# Nanobody side chains at a cupredoxin surface

The site on this cupredoxin family protein from Hyphomicrobiales mixes acidic side chains, exposed glycine backbone and small nonpolar patches. A binder has to cover the nonpolar parts without stripping water from polar groups that it cannot pair. Here a script made swaps in a 113-residue nanobody (VHH), each trial building on the current lead. All structures and binding effects are model predictions, not experimental findings.

Target sequence: MSYFKNSAILALVLAMPLGLARGSEEQGHHGQDESSANGIPGDMNKPSRLVAVSMREGDGKMLFVPDAVTVAKGEQIHFQLRNDGELEHEFVLGTAEEFAEHAEKMKAPDTMHRGPNAVLLGPKASGDLVWKFTTPGDFEFACLIPGHLEAGMKGKVVVK

Starting nanobody: DVQLVESGGGLVQPGGSLRLSCAASESIISINIMAWYRQGPGEQRELVAVIFPNGIAAYADSVKGRFTISRDNAKNMVYLLMSNLRPEDTAVYYCNRLKAGPWGQGTQVTVSS

Structure prediction before any mutation:
């Protein structure tokens, strides 16, 4: 990827590359603001549109309700999440490609992704996720707990 | 209207084992999340184990490590192998698609103290 560039040059502003380059990058700032193809974490102090999402099980399936959201470029969404089910569930924002790659790695049980784009909820719990959608395109949300995505637990986010 | 018939319950001593069976009237096991539930005396029905279409299973904390859910899609069957049974496991056990009805008669498991 292109950060290679990067920094070293402008670090010529005499920044100490050793402590800065190492610790910062390891501190989990490896591009999550860039973080997600669809946007960045929202600012709780800015206006947002409320979207309530229920995570449920029924009739041998598991699902999000609603399973589709349309968003304007630059819009900030406050997802108000409820796990109305009896199983643990996640709400993870991402792309179909990211989720397909994660599904391949679910055979390695300790590769669970945790970041500002994700909320894990136990049964009957509630949570919140505020996200600013910066890039137009077709994106997704999903539960990435083993078995859940494969059973169809995903939804669509269209950013226009 | 899928019919699900549970069997294999009985009286067993603490520490014993039983294998419950669930026969479905239609070919629905391979495409649904299947579950075992149980209901003890005076209690609400609770989820015990689930098995997903891809074969991954999950369990309630109270039975993890002792119970194993499995399926045989060709025979249209779901099973619950219960090991190291405790008096607290005494209940009527039911099989169904996850969060679906109606319920069958269930099969009684009694673990004598």
């Amino acid at each position: 990827m292109s950060y290679f560039k990067n920094s070293a040059i402008l670090a010529l502003v005499l920044a100490m590359p050793l402590g800065l380059a190492r610790g910062s990058e390891e501190q989990g700032h490896h591009g999550q603001d860039e973080s997600s193809a669809n946007g960045i974490p929202g600012d709780m102090n800015k206006p947002s549109r409320l979207v309530a999402v229920s995570m449920r099980e029924g009739d041998g399936k598991m699902l999000f309700v609603p399973d589709a959201v349309t968003v304007a470029k630059g819009e900030q969404i406050h997802f108000q999440l409820r796990n109305d089910g009896e199983l643990e569930h996640e709400f993870v924002l991402g792309t179909a490609e990211e989720f397909a790659e994660h599904a391949e790695k679910m055979k390695a049980p300790d590769t669970m992704h945790r970041g500002p784009n994700a909320v894990l909820l136990g049964p009957k719990a509630s949570g919140d996720l505020v996200w600013k959608f910066t890039t137009p395109g077709d994106f997704e949300f999903a539960c990435l707990i083993p078995g859940h995505l494969e059973a169809g637990m995903k939804g669509k986010v269209v950013v226009k | 209207d899928v019919q699900l018939v549970e069997s294999g319950g009985g009286l067993v001593q603490p520490g014993g084992s039983l294998r419950l069976s669930c026969a479905a009237s239609e070919s629905i096991i391979s495409i649904n999340i299947m579950a075992w539930y149980r209901q003890g005396p005076g209690e609400q029905r609770e989820l015990v184990a689930v098995i997903f279409p891809n074969g991954i299973a999950a369990y309630a904390d109270s039975v993890k490590g002792r119970f194993t859910i499995s399926r045989d899609n060709a025979k249209n069957m779901v099973y619950l192998l219960m090991s190291n049974l405790r008096p607290e496991d005494t209940a009527v056990y039911y099989c169904n698609r996850l969060k679906a009805g109606p319920w069958g008669q269930g099969t009684q498991v009694t673990v004598s103290s």

Numbering is sequential along each chain and follows no antibody scheme. At the start, the binder's I33, L98 and K99 made backbone hydrogen bonds to the target's D59–G60 loop, while its F52 lay against target M62, G147 and H148.

## CDR1 and the loop around target G60

In trial 1, N32→T did not appreciably alter predicted binding. Asparagine had only grazed target D59–K61, whereas threonine hydrogen-bonded to the G60 backbone. Binder I31 lost its backbone bond to target K61, so gain and loss may have cancelled. The starting design stayed the lead.

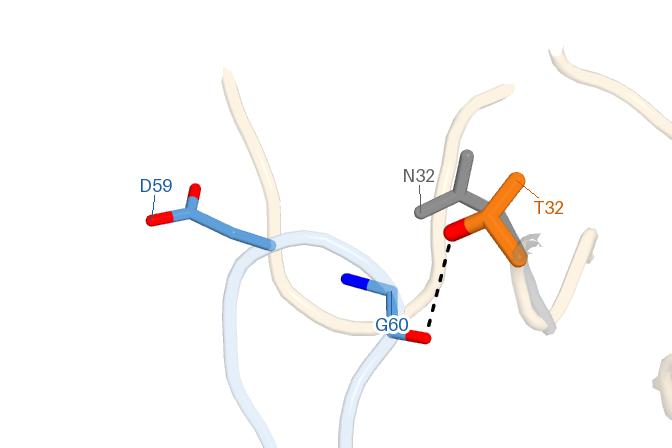
N32→T beside target D59 and G60, with the old side chain gray, the new one orange and target residues blue. Dashes in these pictures mark polar contacts in a single prediction; the text follows the consensus of the predictions, so the two can differ.

Under N32→L and Y59→F, in trial 2, the interface was predicted to become stronger, and both swaps were kept. Leucine packed against target G60, whose lack of a side chain plausibly lets a nonpolar group approach. Binder position 59 made no lasting contact in either form. Binder F52 also reached target A151 and K99 bonded to the target's D84 backbone, though I31 lost its bond to K61. The pairing left each swap's share uncertain.

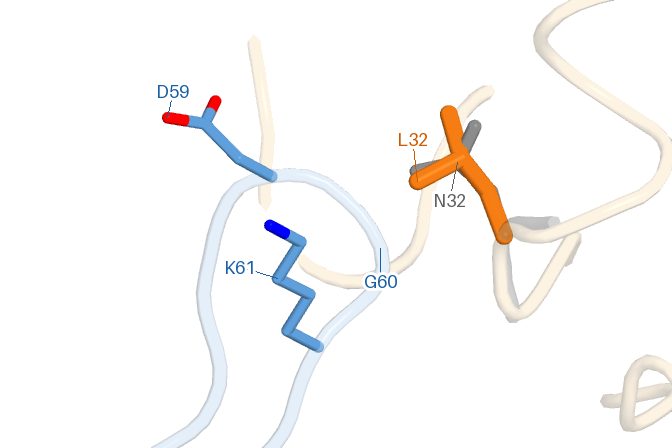
N32→L beside target D59, G60 and K61.

## CDR3 and the acidic residues

Trial 3 combined L98→Y and A100→R, and computed affinity fell far below the current lead's. Arginine formed a salt bridge with target D59, which alanine had hardly reached. Tyrosine kept the backbone bonds to D59 and G60 but lost leucine's packing on target E57 and L87. The binder shifted, and its L47 also left L87. Exposed salt bridges often yield little, and the added charge pairing may not have repaid the lost packing.

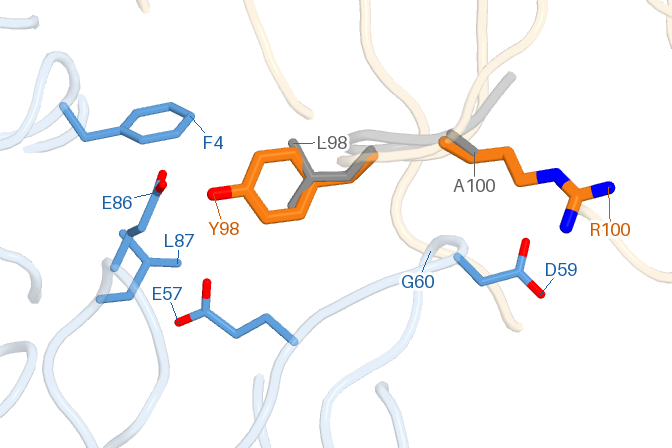
L98→Y and A100→R among target E57, D59, G60 and L87.

## CDR2, the N-terminal strand and the region around target A151

Swapped into the current lead in trial 4, I51→L boosted predicted binding and was carried forward. Neither residue held a contact with the target, so the effect was probably indirect, perhaps through the seating of CDR2. In the shifted pose, binder L32 traded packing on target G60 for a backbone bond to it, and both L32 and I33 packed on target A151. Binder F52 left A151, and L98 lost its bond to G60.

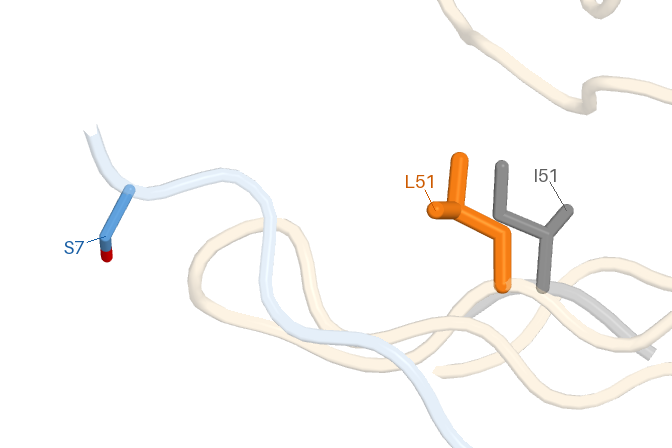
I51→L, with target S7 shown.

Under V50→A and N54→Y, in trial 5, the modelled interface became weaker. Tyrosine packed on target E150, which asparagine had only brushed, while alanine lost valine's faint touch on target M1. The binder moved, and its L32 and I33 lost their backbone bonds to G60, although L98 regained one. Loosening CDR1 may have cost more than the new ring supplied.

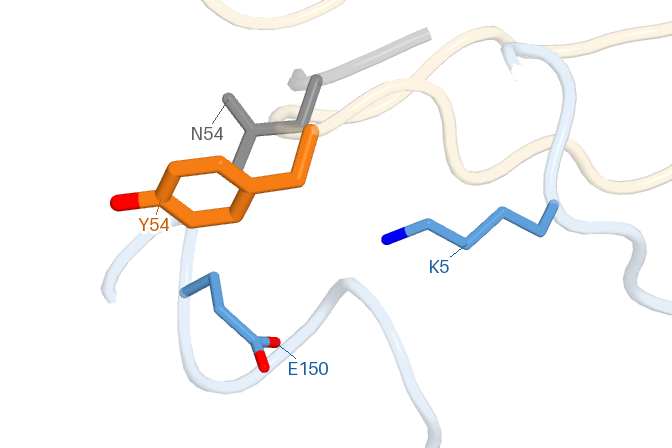
N54→Y near target K5 and E150.

Trial 6 paired P53→I with A58→V, and predicted affinity dropped sharply. Proline had rested on target E150 and A151, and alanine on target M1 and Y3. Neither replacement held a contact in the altered pose. Both branch close to the backbone and may have fitted poorly where compact residues had sat.

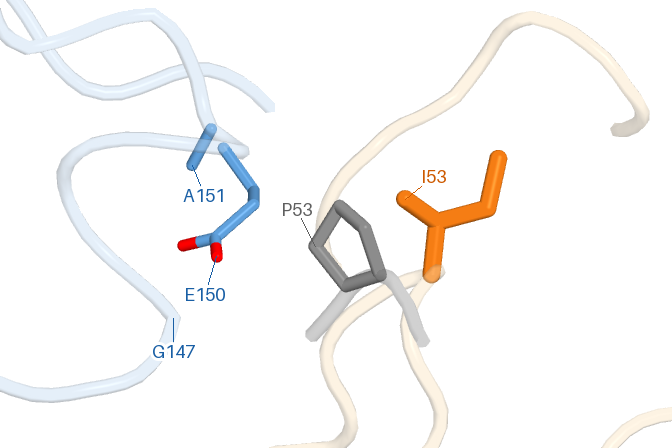
P53→I near target G147, E150 and A151.

Swapped in for trial 7, G55→L and R97→Y severely impaired predicted binding, and no reliable pose emerged. Glycine had made a backbone bond with target N6. Arginine had formed a salt bridge with target D59 and a backbone bond with G60. Tyrosine cannot supply that charge, and leucine may not tolerate glycine's backbone shape, so either could have been responsible.

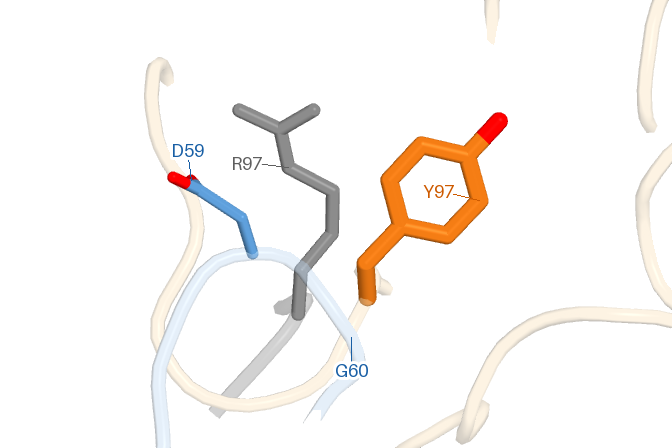
R97→Y beside target D59 and G60.

Under P53→G and I56→T, in trial 8, the computed interface became much weaker. Glycine lost proline's packing on target E150 and A151. Threonine only skimmed target P146 and G147, which isoleucine had covered. The pose moved and CDR1 lost its backbone bonds to G60, consistent with a floppier, less nonpolar CDR2 holding the binder poorly.

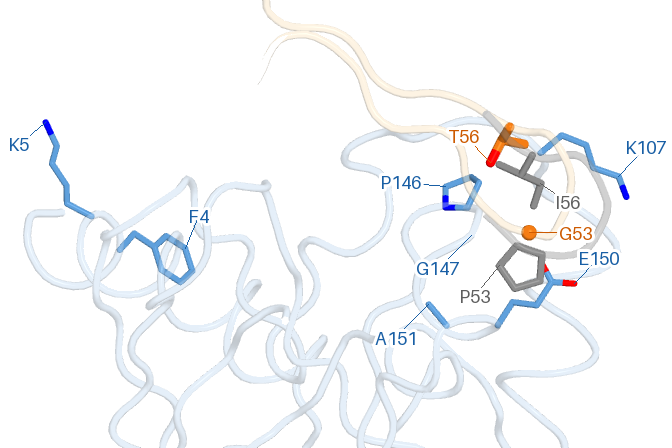
P53→G and I56→T near target P146, G147, E150 and A151.

## CDR1 and CDR2 across the site

The trial 9 variant carried L32→I and I56→F, and its predicted affinity was far below the current lead's. The model could not place it with confidence. Leucine had packed on target A151, and isoleucine on target P146 and G147. Both replacements were also hydrophobic, which suggests that shape mattered at one or both positions.

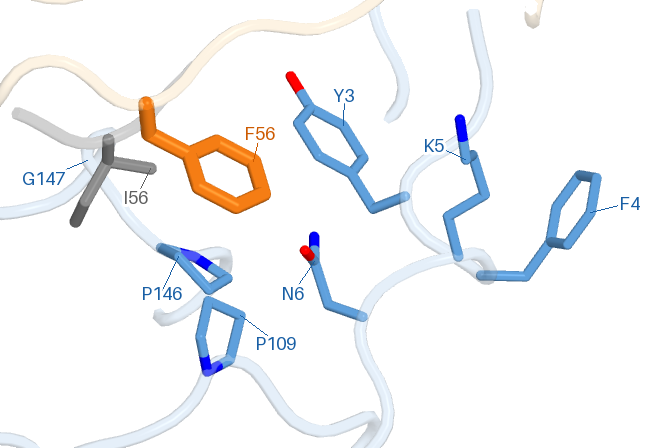
I56→F near target F4, K5, P146 and G147.

Swapped in for trial 10, L32→S and F52→W greatly impaired predicted binding, again leaving the pose unresolved. Phenylalanine had sat among target Y3, M62, G147 and H148, where tryptophan may have been too large. Serine, meanwhile, offered little to replace leucine's nonpolar contact with A151.

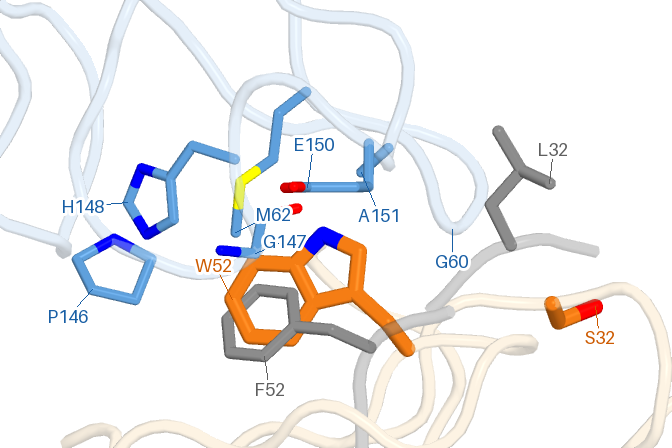
L32→S and F52→W around target G60, M62, H148 and A151.

Under I31→L and F59→P, in trial 11, the interface was predicted to weaken greatly. Position 31 lost only a marginal contact with target G60. Phenylalanine, however, had packed on target F4 and made a backbone bond with S2, and proline did neither. Proline has no amide hydrogen and disrupts strand pairing, making it the likelier culprit, though it was not tested alone.

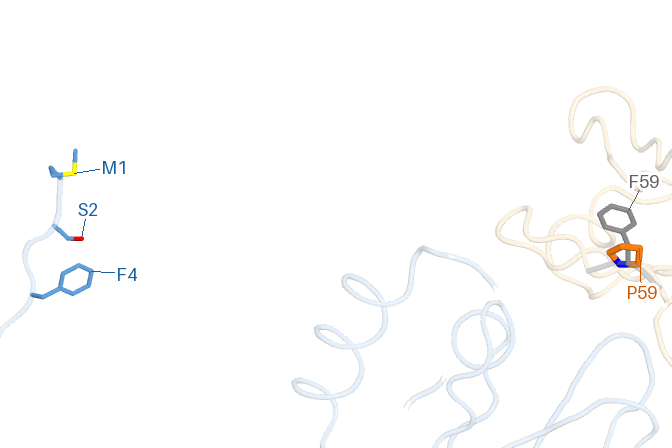
F59→P beside target M1, S2 and F4.

Trial 12 made the single reversion F59→Y, and computed affinity roughly matched the current lead's, so phenylalanine stayed. Tyrosine lacked the bond to target S2 and only grazed F4. Those contacts thus seemed dispensable, hinting that N32→L had mattered more in trial 2, albeit in a different background.

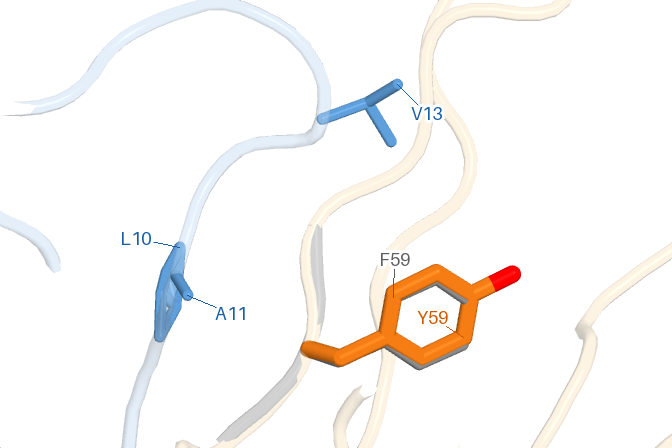
F59→Y, with target L10, A11 and V13 shown.

Swapped in for trial 13, F52→L and A57→G improved predicted binding, and both were kept. Leucine touched the same target residues as phenylalanine (Y3, M62, G147 and H148), and glycine retained the backbone bond with target F4. Binder V50 gained packing on target L87, while I33 left A151. Smaller residues may have let CDR2 settle more comfortably, but the contacts did not clearly explain the gain.

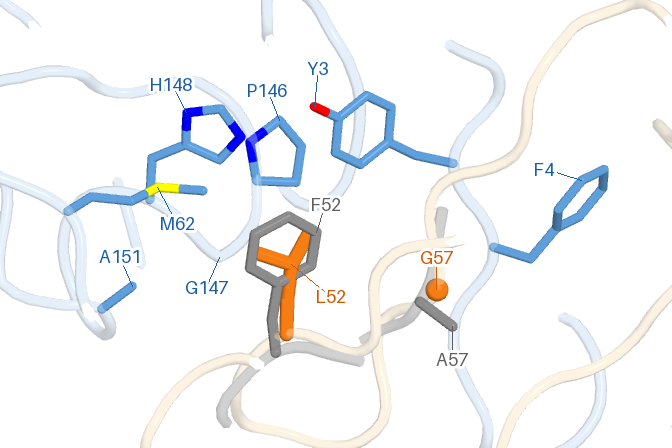
F52→L and A57→G among target Y3, F4, M62, G147 and H148.

Under L32→P and F59→T, in trial 14, the modelled interface became far weaker. Threonine preserved the contacts with target S2 and F4. Proline packed on target K61 but lost the backbone bond to G60 and the contact with A151, which pointed tentatively to position 32. Binder Y37 also lost its hydrogen bond to target E86, and L52 left M62.

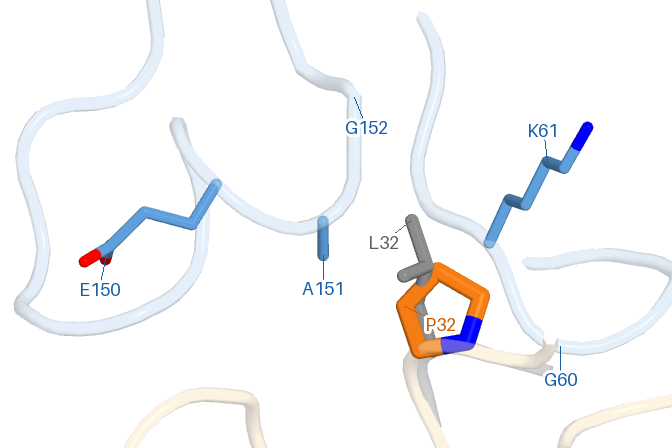
L32→P near target G60, K61 and A151.

Trial 15 brought P53→M together with I56→V, and predicted affinity fell steeply. Methionine did not take over proline's contacts with target E150 and A151, and the shorter valine lost isoleucine's with target K5 and P146. As in trial 8, the binder shifted and CDR1 lost its bonds to G60, suggesting that the two loops depended on each other's placement.

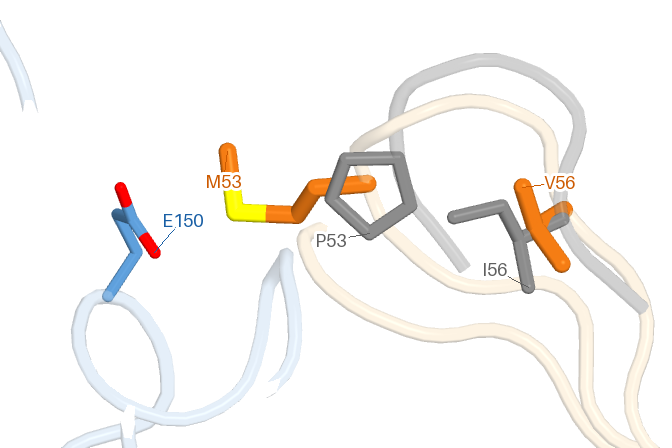
P53→M and I56→V, with target E150 shown.

## The interface as a whole

The best design came from trial 13 and carried N32→L, I51→L, F52→L, A57→G and Y59→F. It was predicted to bind far better than the start, with a confidently modelled interface.

Final nanobody: DVQLVESGGGLVQPGGSLRLSCAASESIISILIMAWYRQGPGEQRELVAVLLPNGIGAFADSVKGRFTISRDNAKNMVYLLMSNLRPEDTAVYYCNRLKAGPWGQGTQVTVSS

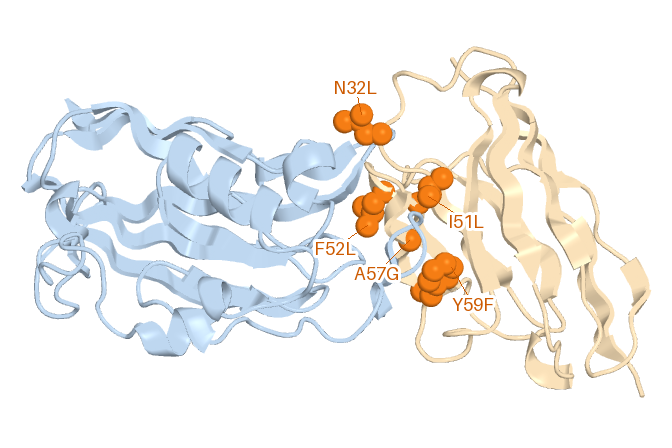
The final complex, with the target pale blue, the binder pale orange and side chains that differ from the start as orange spheres.

The predictions favored backbone pairing supported by modestly sized nonpolar side chains. Binder L32, I33, R97 and L98 bonded to the backbone of the target's D59–G60 loop, with R97 supplying a positive partner for D59. Binder G55, G57 and F59 paired with the target's N-terminal strand, although position 59 also tolerated tyrosine.

For packing, the models favored leucine at binder position 32 against target A151, leucine at 52 by M62 and H148, proline at 53 on E150 and A151, isoleucine at 56 on P146, and alanine at 58 by M1 and Y3. Binder L47 and V50 covered target L87, and Y37 hydrogen-bonded to E86. Leucine at binder position 51 helped without a direct contact.

The predictions disfavored replacing P53 or I56, putting proline at 32 or 59, placing larger aromatics at 52, 56 or 98, and removing the charge at 97. These warnings all came from paired swaps, so each is provisional. A new contact was generally a poor trade when it came with the loss of established packing or of CDR1's backbone bonds to target G60.